# Designing a nanobody against a VOC family protein

The target is a VOC family protein from Anaerolineae bacterium, possibly a single domain of it.

Target sequence: MALNMRIHRTNTILYCRNWSDTVAFYQHYFDFTVTYETDWFVEFRLSHDTYLSIANASHTTIESVEGQGITLSWQVADVHEARTQLQQEGLEVSKLQKKWGALLFYLHDPEGHRIELWQPLSA

Starting nanobody, numbered sequentially along the chain: QVQLVESGGGLVQTGDSLRLSCAASGRTSSINIMGWFRQAPGKERELVAAIIPHPGVEYYADFAKGRFTISRDNAKNMLYLRMSSLKPEDTAVYYCAADTKKPSKLSADDFDYWGQGTQVTVSS

Folding the sequences together gives this model.
Amino acid sequence: MALNMRIHRTNTILYCRNWSDTVAFYQHYFDFTVTYETDWFVEFRLSHDTYLSIANASHTTIESVEGQGITLSWQVADVHEARTQLQQEGLEVSKLQKKWGALLFYLHDPEGHRIELWQPLSA
Amino acid sequence: QVQLVESGGGLVQTGDSLRLSCAASGRTSSINIMGWFRQAPGKERELVAAIIPHPGVEYYADFAKGRFTISRDNAKNMLYLRMSSLKPEDTAVYYCAADTKKPSKLSADDFDYWGQGTQVTVSS
Repeated sequence: MALNMRIHRTNTILYCRNWSDTVAFYQHYFDFTVTYETDWFVEFRLSHDTYLSIANASHTTIESVEGQGITLSWQVADVHEARTQLQQEGLEVSKLQKKWGALLFYLHDPEGHRIELWQPLSA
Repeated sequence: QVQLVESGGGLVQTGDSLRLSCAASGRTSSINIMGWFRQAPGKERELVAAIIPHPGVEYYADFAKGRFTISRDNAKNMLYLRMSSLKPEDTAVYYCAADTKKPSKLSADDFDYWGQGTQVTVSS
């Protein structure tokens, strides 16, 4: 019998120097449900079994890498609508691009993490 | 109801290390945060370190970061504080604390459960 290492729940913890601004960014622009909240740590629910957490790096032993080497790749229902809404709210967003069978664009959170919002191209 | 019992305090010399333990009992599944506070004579209680039980995210006050390590053993309901490079300024009564409310805050006034305290004295 092979070892069963099925992942049932994920939580990506981002250690941020700009903690307050980064928490506010995800609360305001993405309307994620807050599932845990303290003075230095906030957990958001992205979807059924996926979570994103923001930890204040100034009070932990894990340092911020200022977003280097990470892309948060999130599928949404309507990339055009998402881009238009975020741009109207004043966020800097990239142009729409067609890559790898998807329509996508990029933005950055206040800590510098790149976010890719994408949808499949019509089959 | 949660009960907390500290142990491991004592008299040590500057530069020594010491490990404090805190045994939690009762309704421990309701704990949202645990922490260590300290109180020196004539001063208010101050936060040393705290930990969220899951996913185990730690917090350190500035004076503790780099010298102290908070950890826990969920199976045994134990909280630990390993203190190294101790200084006379670290002399205080150290308290284990827990809070069951949401949202959890780091002020001493917001923690509902406290141990009796254990004395740490660091001589020069």

All structures and binding effects described here are predicted by computation, not measured in a laboratory.

## His54 to Tyr, Asp99 to Leu, Leu106 to Phe

Changing nanobody His54 to Tyr, Asp99 to Leu and Leu106 to Phe gives a poorer predicted binder than the starting design, our baseline. His54 in CDR2 and Asp99 in CDR3 have no steady hold on the target, while CDR3's Leu106 packs against target Trp40 and hydrogen-bonds through its backbone to Asp39. The mutant cannot be placed reliably, so no single substitution can be blamed.

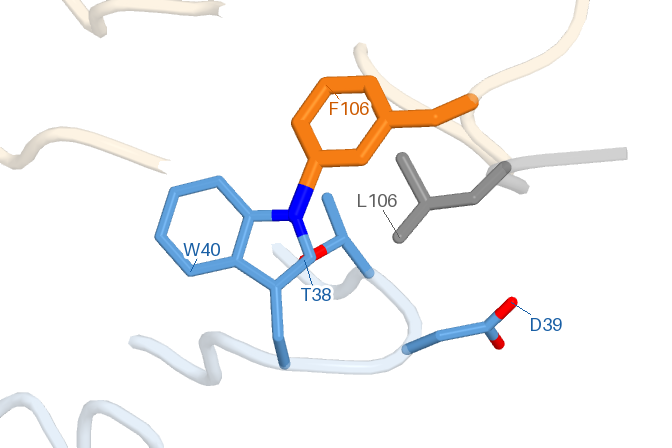
Leu106 to Phe beside target Thr38, Asp39 and Trp40, with the old side chain gray, the new one orange and target residues blue. Dashes in these pictures mark polar contacts in a single prediction; some don't hold up in repeat predictions, and the text doesn't count them.

## Ile52 to Asp

With Ile52 to Asp alone, predicted affinity decreases. In the baseline, this CDR2 isoleucine rests against the target's aromatic Tyr36, Trp40 and Phe41. Aspartate offers less nonpolar surface and a charge that is costly to bury, which probably explains why the mutant finds no convincing pose.

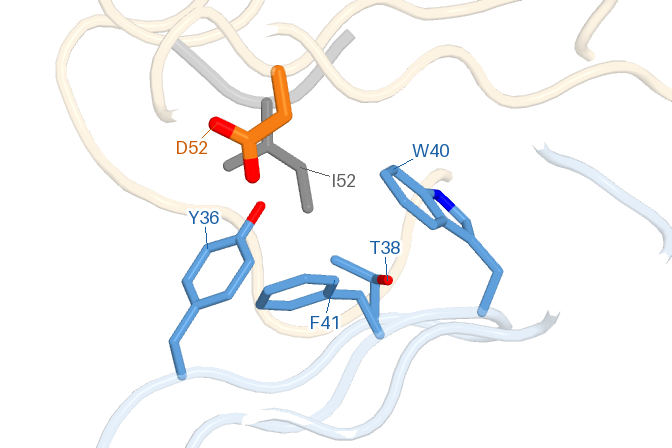
Ile52 to Asp with target Tyr36, Thr38, Trp40 and Phe41.

## Ala50 to Leu, Val57 to Glu, Leu106 to Phe

The mutant combining Ala50 to Leu, Val57 to Glu and Leu106 to Phe scores below the baseline. In CDR2, Ala50 grazes target Trp40 and Val57 lies against target Phe41. Extra bulk at 50 or a charge at 57 could disturb this aromatic patch, but the mutant's placement is too uncertain to tell.

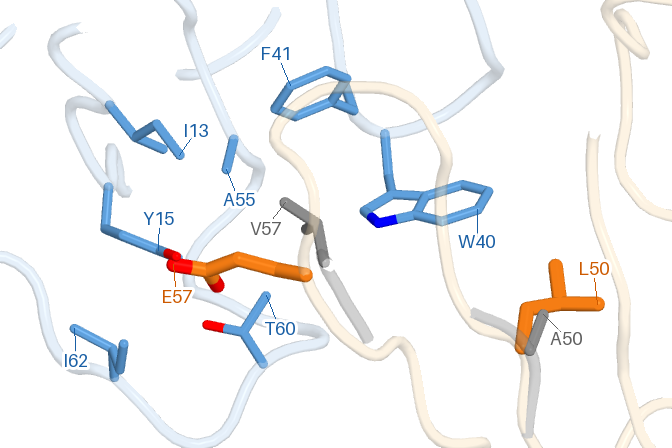
Val57 to Glu and Ala50 to Leu, overlaid on the baseline pose near target Tyr15, Trp40 and Phe41.

## Ala50 to Ile, Val57 to Pro, Ser104 to Ile

Together, Ala50 to Ile, Val57 to Pro and Ser104 to Ile are predicted to destabilize the complex. Baseline Ser104, in CDR3, makes a backbone-to-backbone hydrogen bond with target Glu37, which depends on the loop's shape. No dependable pose emerges. Position 50 is again enlarged beside target Trp40, a possible cause that this combination cannot isolate.

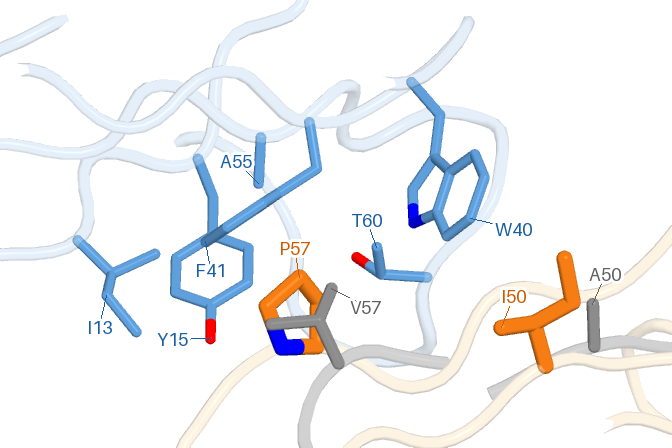
Val57 to Pro and Ala50 to Ile near target Tyr15, Trp40 and Phe41.

## Asn32 to Ile, Glu58 to Ile, Tyr59 to Pro

Predicted affinity falls with Asn32 to Ile, Glu58 to Ile and Tyr59 to Pro. CDR1's Asn32 has a backbone hydrogen bond to target Tyr36. In CDR2, Glu58 only brushes the target, whereas Tyr59 packs against target Trp40 and His59. Losing that ring is a plausible cost, though the mutant's binding mode is unresolved. The starting design remains the baseline.

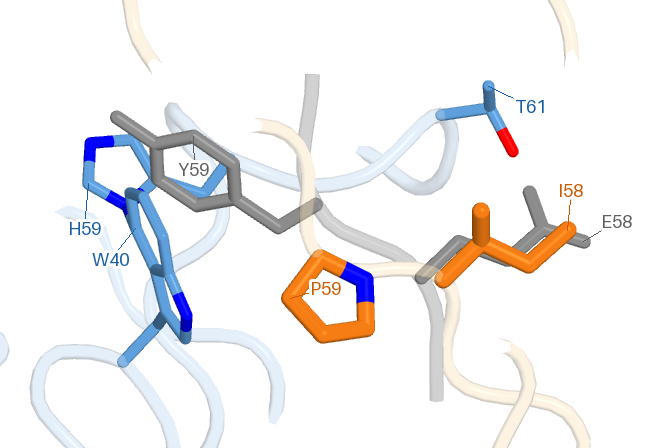
Tyr59 to Pro and Glu58 to Ile with target Trp40, His59 and Thr61.

## Val57 to Pro, Glu58 to Asp, Leu106 to Phe

Val57 to Pro, Glu58 to Asp and Leu106 to Phe make a better predicted binder, which becomes the baseline. Where valine met target Phe41, Pro57 also reaches Tyr15, Trp40 and Thr60; proline's ring often sits well against aromatic faces. Asp58 stays peripheral. Phe106 packs on target Thr38 and Trp40 but gives up the backbone bond to Asp39.

Elsewhere, nanobody His54 gains packing and a hydrogen bond with target Glu43, while nanobody Asn32 loses its bond to Tyr36 and Pro55 leaves target Ile13 and Phe41. Both Pro57 and Phe106 appeared in poorer mutants, so accompanying substitutions evidently matter.

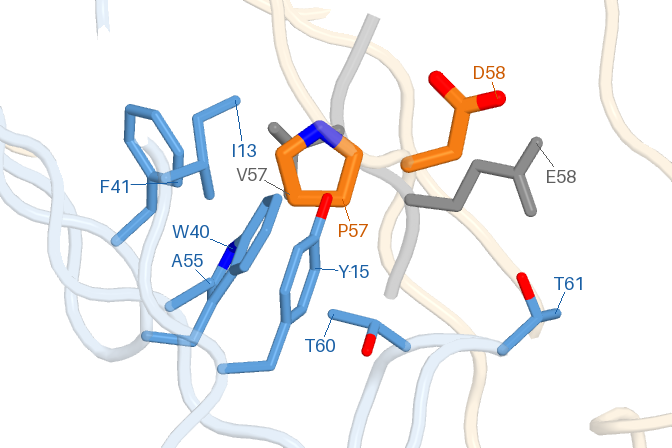
Val57 to Pro and Glu58 to Asp near target Tyr15, Trp40, Phe41 and Thr60.

## Pro57 to Ile

Changing Pro57 to Ile scores far below the baseline. The proline's fit against target Tyr15, Trp40, Phe41 and Thr60 gives way to an uncertain pose. Since isoleucine is also nonpolar, proline's compact shape or its restraint of the backbone is probably what counts.

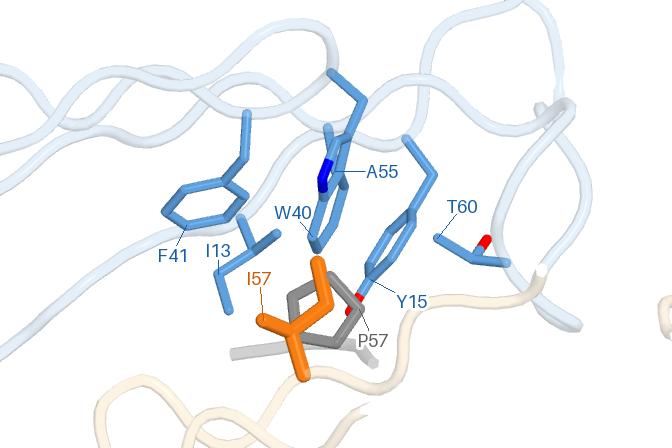
Pro57 to Ile with target Tyr15, Trp40, Phe41 and Thr60.

## Pro103 to Leu

Pro103 to Leu increases predicted affinity and is carried forward. This CDR3 position skims target Glu37 before, and Glu37 and Thr38 after, too little to explain the gain. Nanobody Pro57 picks up packing on target Ile13, suggesting that freeing CDR3 from a proline lets the binder settle differently.

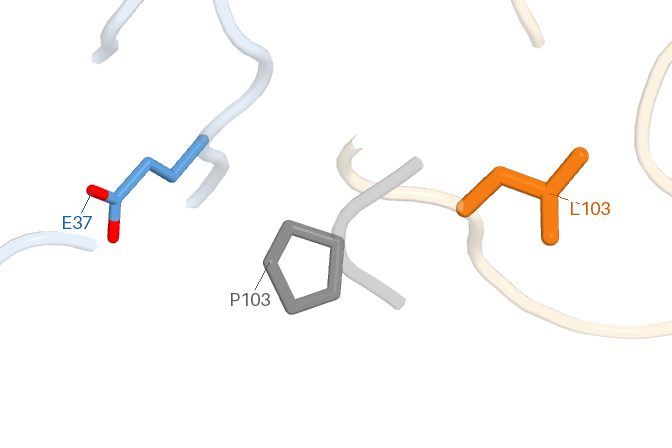
Pro103 to Leu beside target Glu37.

## His54 to Tyr

On its own, His54 to Tyr is a poorer predicted binder and is not kept. Histidine packs against target Tyr36, Phe41 and Glu43 and hydrogen-bonds to Glu43. Tyrosine holds no steady contact, perhaps because this version of the loop cannot orient the longer side chain.

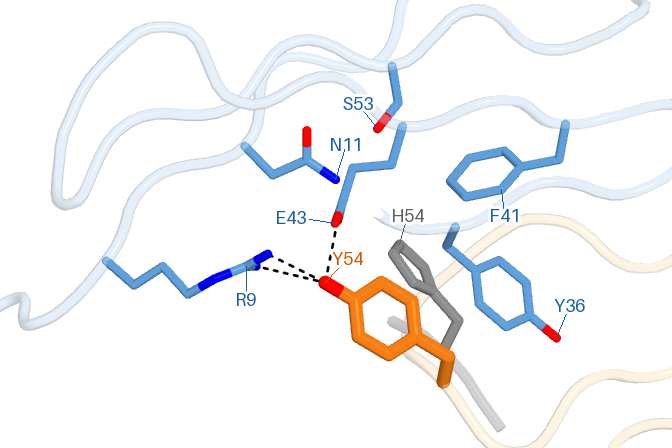
His54 to Tyr near target Arg9, Tyr36, Phe41 and Glu43.

## Pro53 to Phe, His54 to Tyr, Ala108 to Val

The combination of Pro53 to Phe, His54 to Tyr and Ala108 to Val is predicted to stabilize the complex and becomes the baseline. Tyr54 now hydrogen-bonds to target Arg9 and Glu43, as suits a hydroxyl that can both donate and accept, and packs on Tyr36 and Glu43. Phe53 loses proline's faint touch on target Tyr36, but may reshape CDR2 to accommodate Tyr54. In CDR3, Val108 makes a backbone hydrogen bond to target Asp39 that alanine lacked.

Nanobody Ala50 now packs on target Trp40, and Lys105 on target Glu37. Pro57 trades packing on target Ile13 and Trp40 for a backbone bond to Trp40, and framework Lys65 stops packing on target Thr60. The credit belongs to the set.

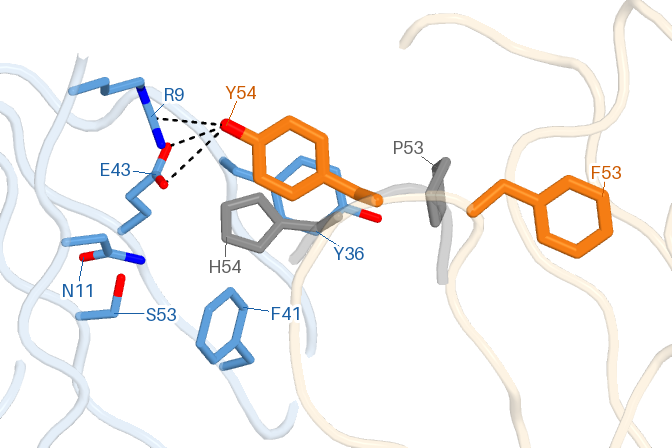
His54 to Tyr and Pro53 to Phe near target Arg9, Tyr36 and Glu43.

## Gly56 to Trp

Predicted affinity drops sharply with Gly56 to Trp. The CDR2 glycine scarcely meets target Phe41, while tryptophan covers Tyr36, Phe41 and Glu43. However, nanobody Tyr54 loses its packing on Tyr36 and Glu43 and its hydrogen bond to Glu43. The large ring appears to displace a better-suited neighbor, so Gly56 stays.

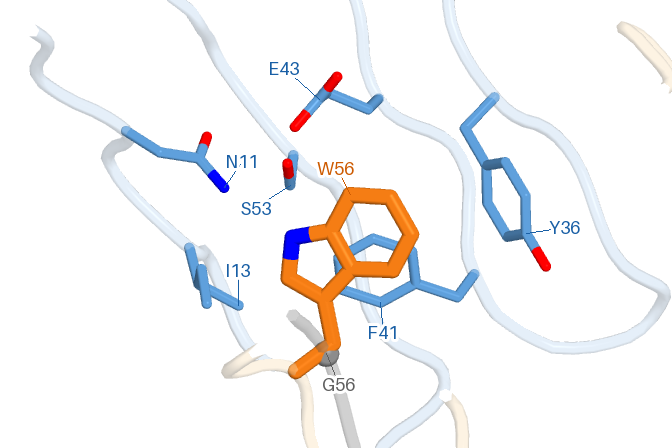
Gly56 to Trp with target Tyr36, Phe41 and Glu43.

## Ser107 to Thr

Ser107 to Thr scores about level with the baseline. Threonine's added methyl turns CDR3's light touch on target Asp39 into packing, but nonpolar contact with a charged residue probably offers little. Serine is retained.

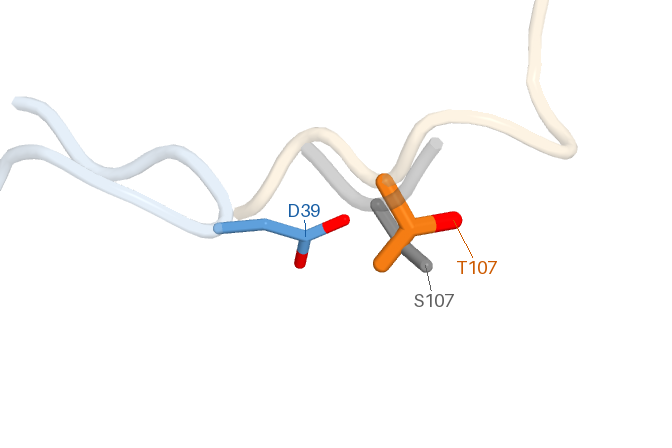
Ser107 to Thr beside target Asp39.

## Asp99 to Leu, Leu103 to Arg, Asp109 to Ser

With Asp99 to Leu, Leu103 to Arg and Asp109 to Ser, the mutant scores above the baseline and replaces it. None of these CDR3 positions steadily contacts the target, before or after. Instead, nanobody Lys105 gains a salt bridge with target Asp39, and Phe106 packs on target Tyr36. Removing acids and adding arginine may suit the loop to the target's acidic Glu37 and Asp39, or may alter its shape.

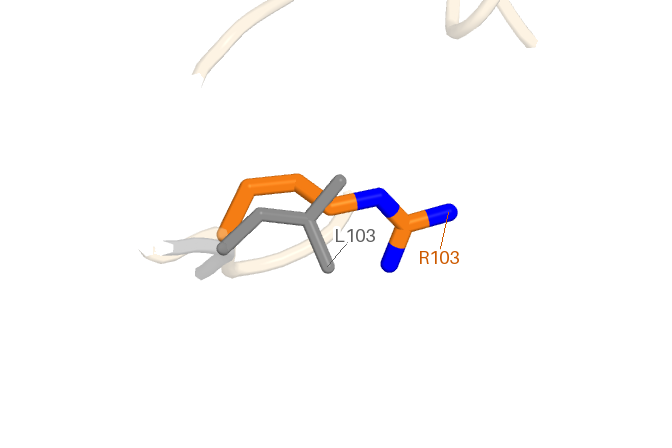
Leu103 to Arg, with no target residue close enough to be drawn.

## Tyr54 to His, Pro57 to Val, Phe106 to Leu

Reverting Tyr54 to His, Pro57 to Val and Phe106 to Leu gives a far poorer predicted binder. In the baseline, Tyr54 bonds to target Arg9 and Glu43, Pro57 nestles against Tyr15, Phe41 and Thr60, and Phe106 packs on Tyr36 with a backbone bond to Glu37. The mutant has no trustworthy pose, suggesting that the design now depends on at least part of this group.

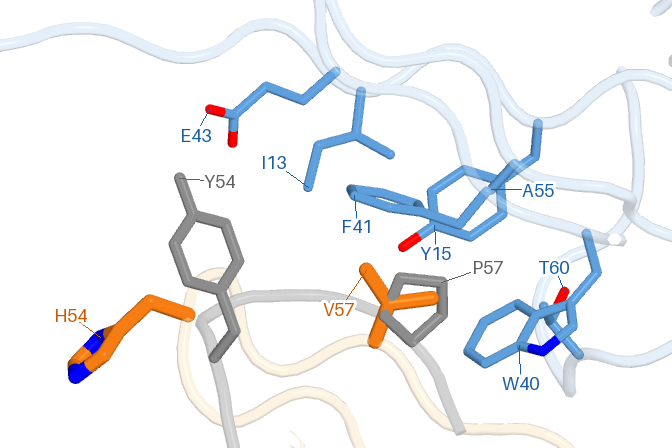
Pro57 to Val and Tyr54 to His near target Tyr15, Phe41, Glu43 and Thr60.

## Pro57 to Tyr, Tyr59 to Pro, Val108 to Asp

Pro57 to Tyr, Tyr59 to Pro and Val108 to Asp are predicted to destabilize the complex greatly, leaving the baseline unchanged. The mutant's placement is unclear, and each substitution could contribute. Tyr57 may crowd proline's site, Pro59 removes the aromatic ring lying on target Trp40 and His59, and Asp108 may be repelled by target Asp39.

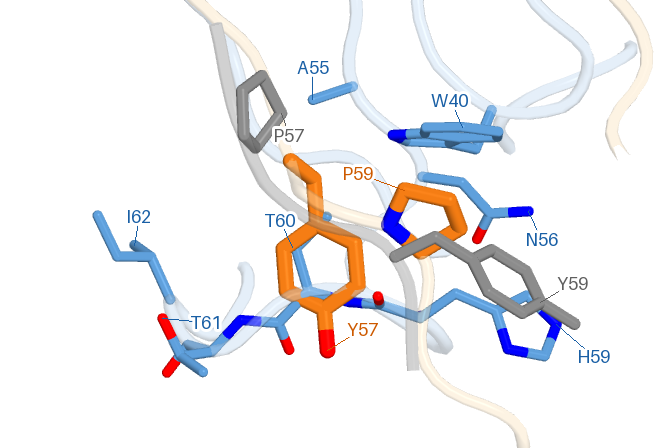
Pro57 to Tyr and Tyr59 to Pro, overlaid on the baseline pose near target Trp40, His59 and Thr60.

## The resulting design

The best design carries Phe53, Tyr54, Pro57, Asp58, Leu99, Arg103, Phe106, Val108 and Ser109. It is a far better predicted binder than the start, with a confidently modelled interface.

Final sequence: QVQLVESGGGLVQTGDSLRLSCAASGRTSSINIMGWFRQAPGKERELVAAIIFYPGPDYYADFAKGRFTISRDNAKNMLYLRMSSLKPEDTAVYYCAALTKKRSKFSVSDFDYWGQGTQVTVSS

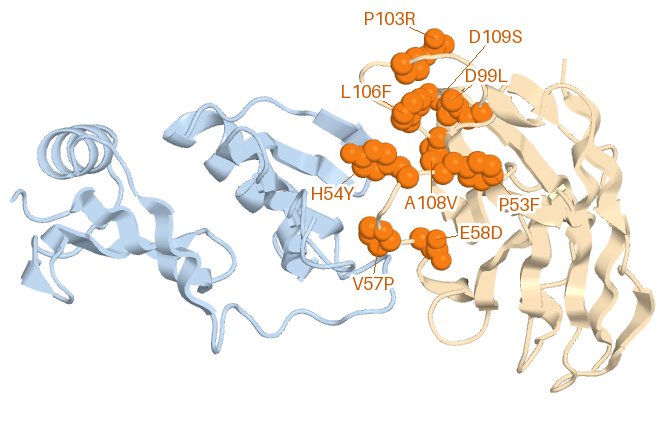
The whole final complex, with the target pale blue, the nanobody pale orange and side chains that differ from the start as orange spheres.

## What this target wants from a binder

The predictions favor closely fitted nonpolar side chains on the target's Tyr15, Tyr36, Trp40 and Phe41. The nanobody supplies a small Ala50, an aliphatic Ile52, a rigid Pro57, and aromatic Tyr59 and Phe106. Tyr54 provides hydrogen bonds to target Arg9 and Glu43, but is favored only with accompanying substitutions.

Polar contacts flank this patch. Framework Tyr60 bonds through its backbone to target His59 and packs on Thr61, while Lys65 bonds to the backbone of target Ala57 and Thr60 and forms a salt bridge with Glu63. A less acidic CDR3 appears to suit target Asp39, which meets the nanobody's positive Lys105, polar Ser107 and the backbone of Val108.

The predictions argue against an acid at nanobody position 52, a bulky residue at 56, and replacing Pro57. Larger residues at 50, proline at 59 and an acid at 108 are also suspect, though they were tested only in combinations.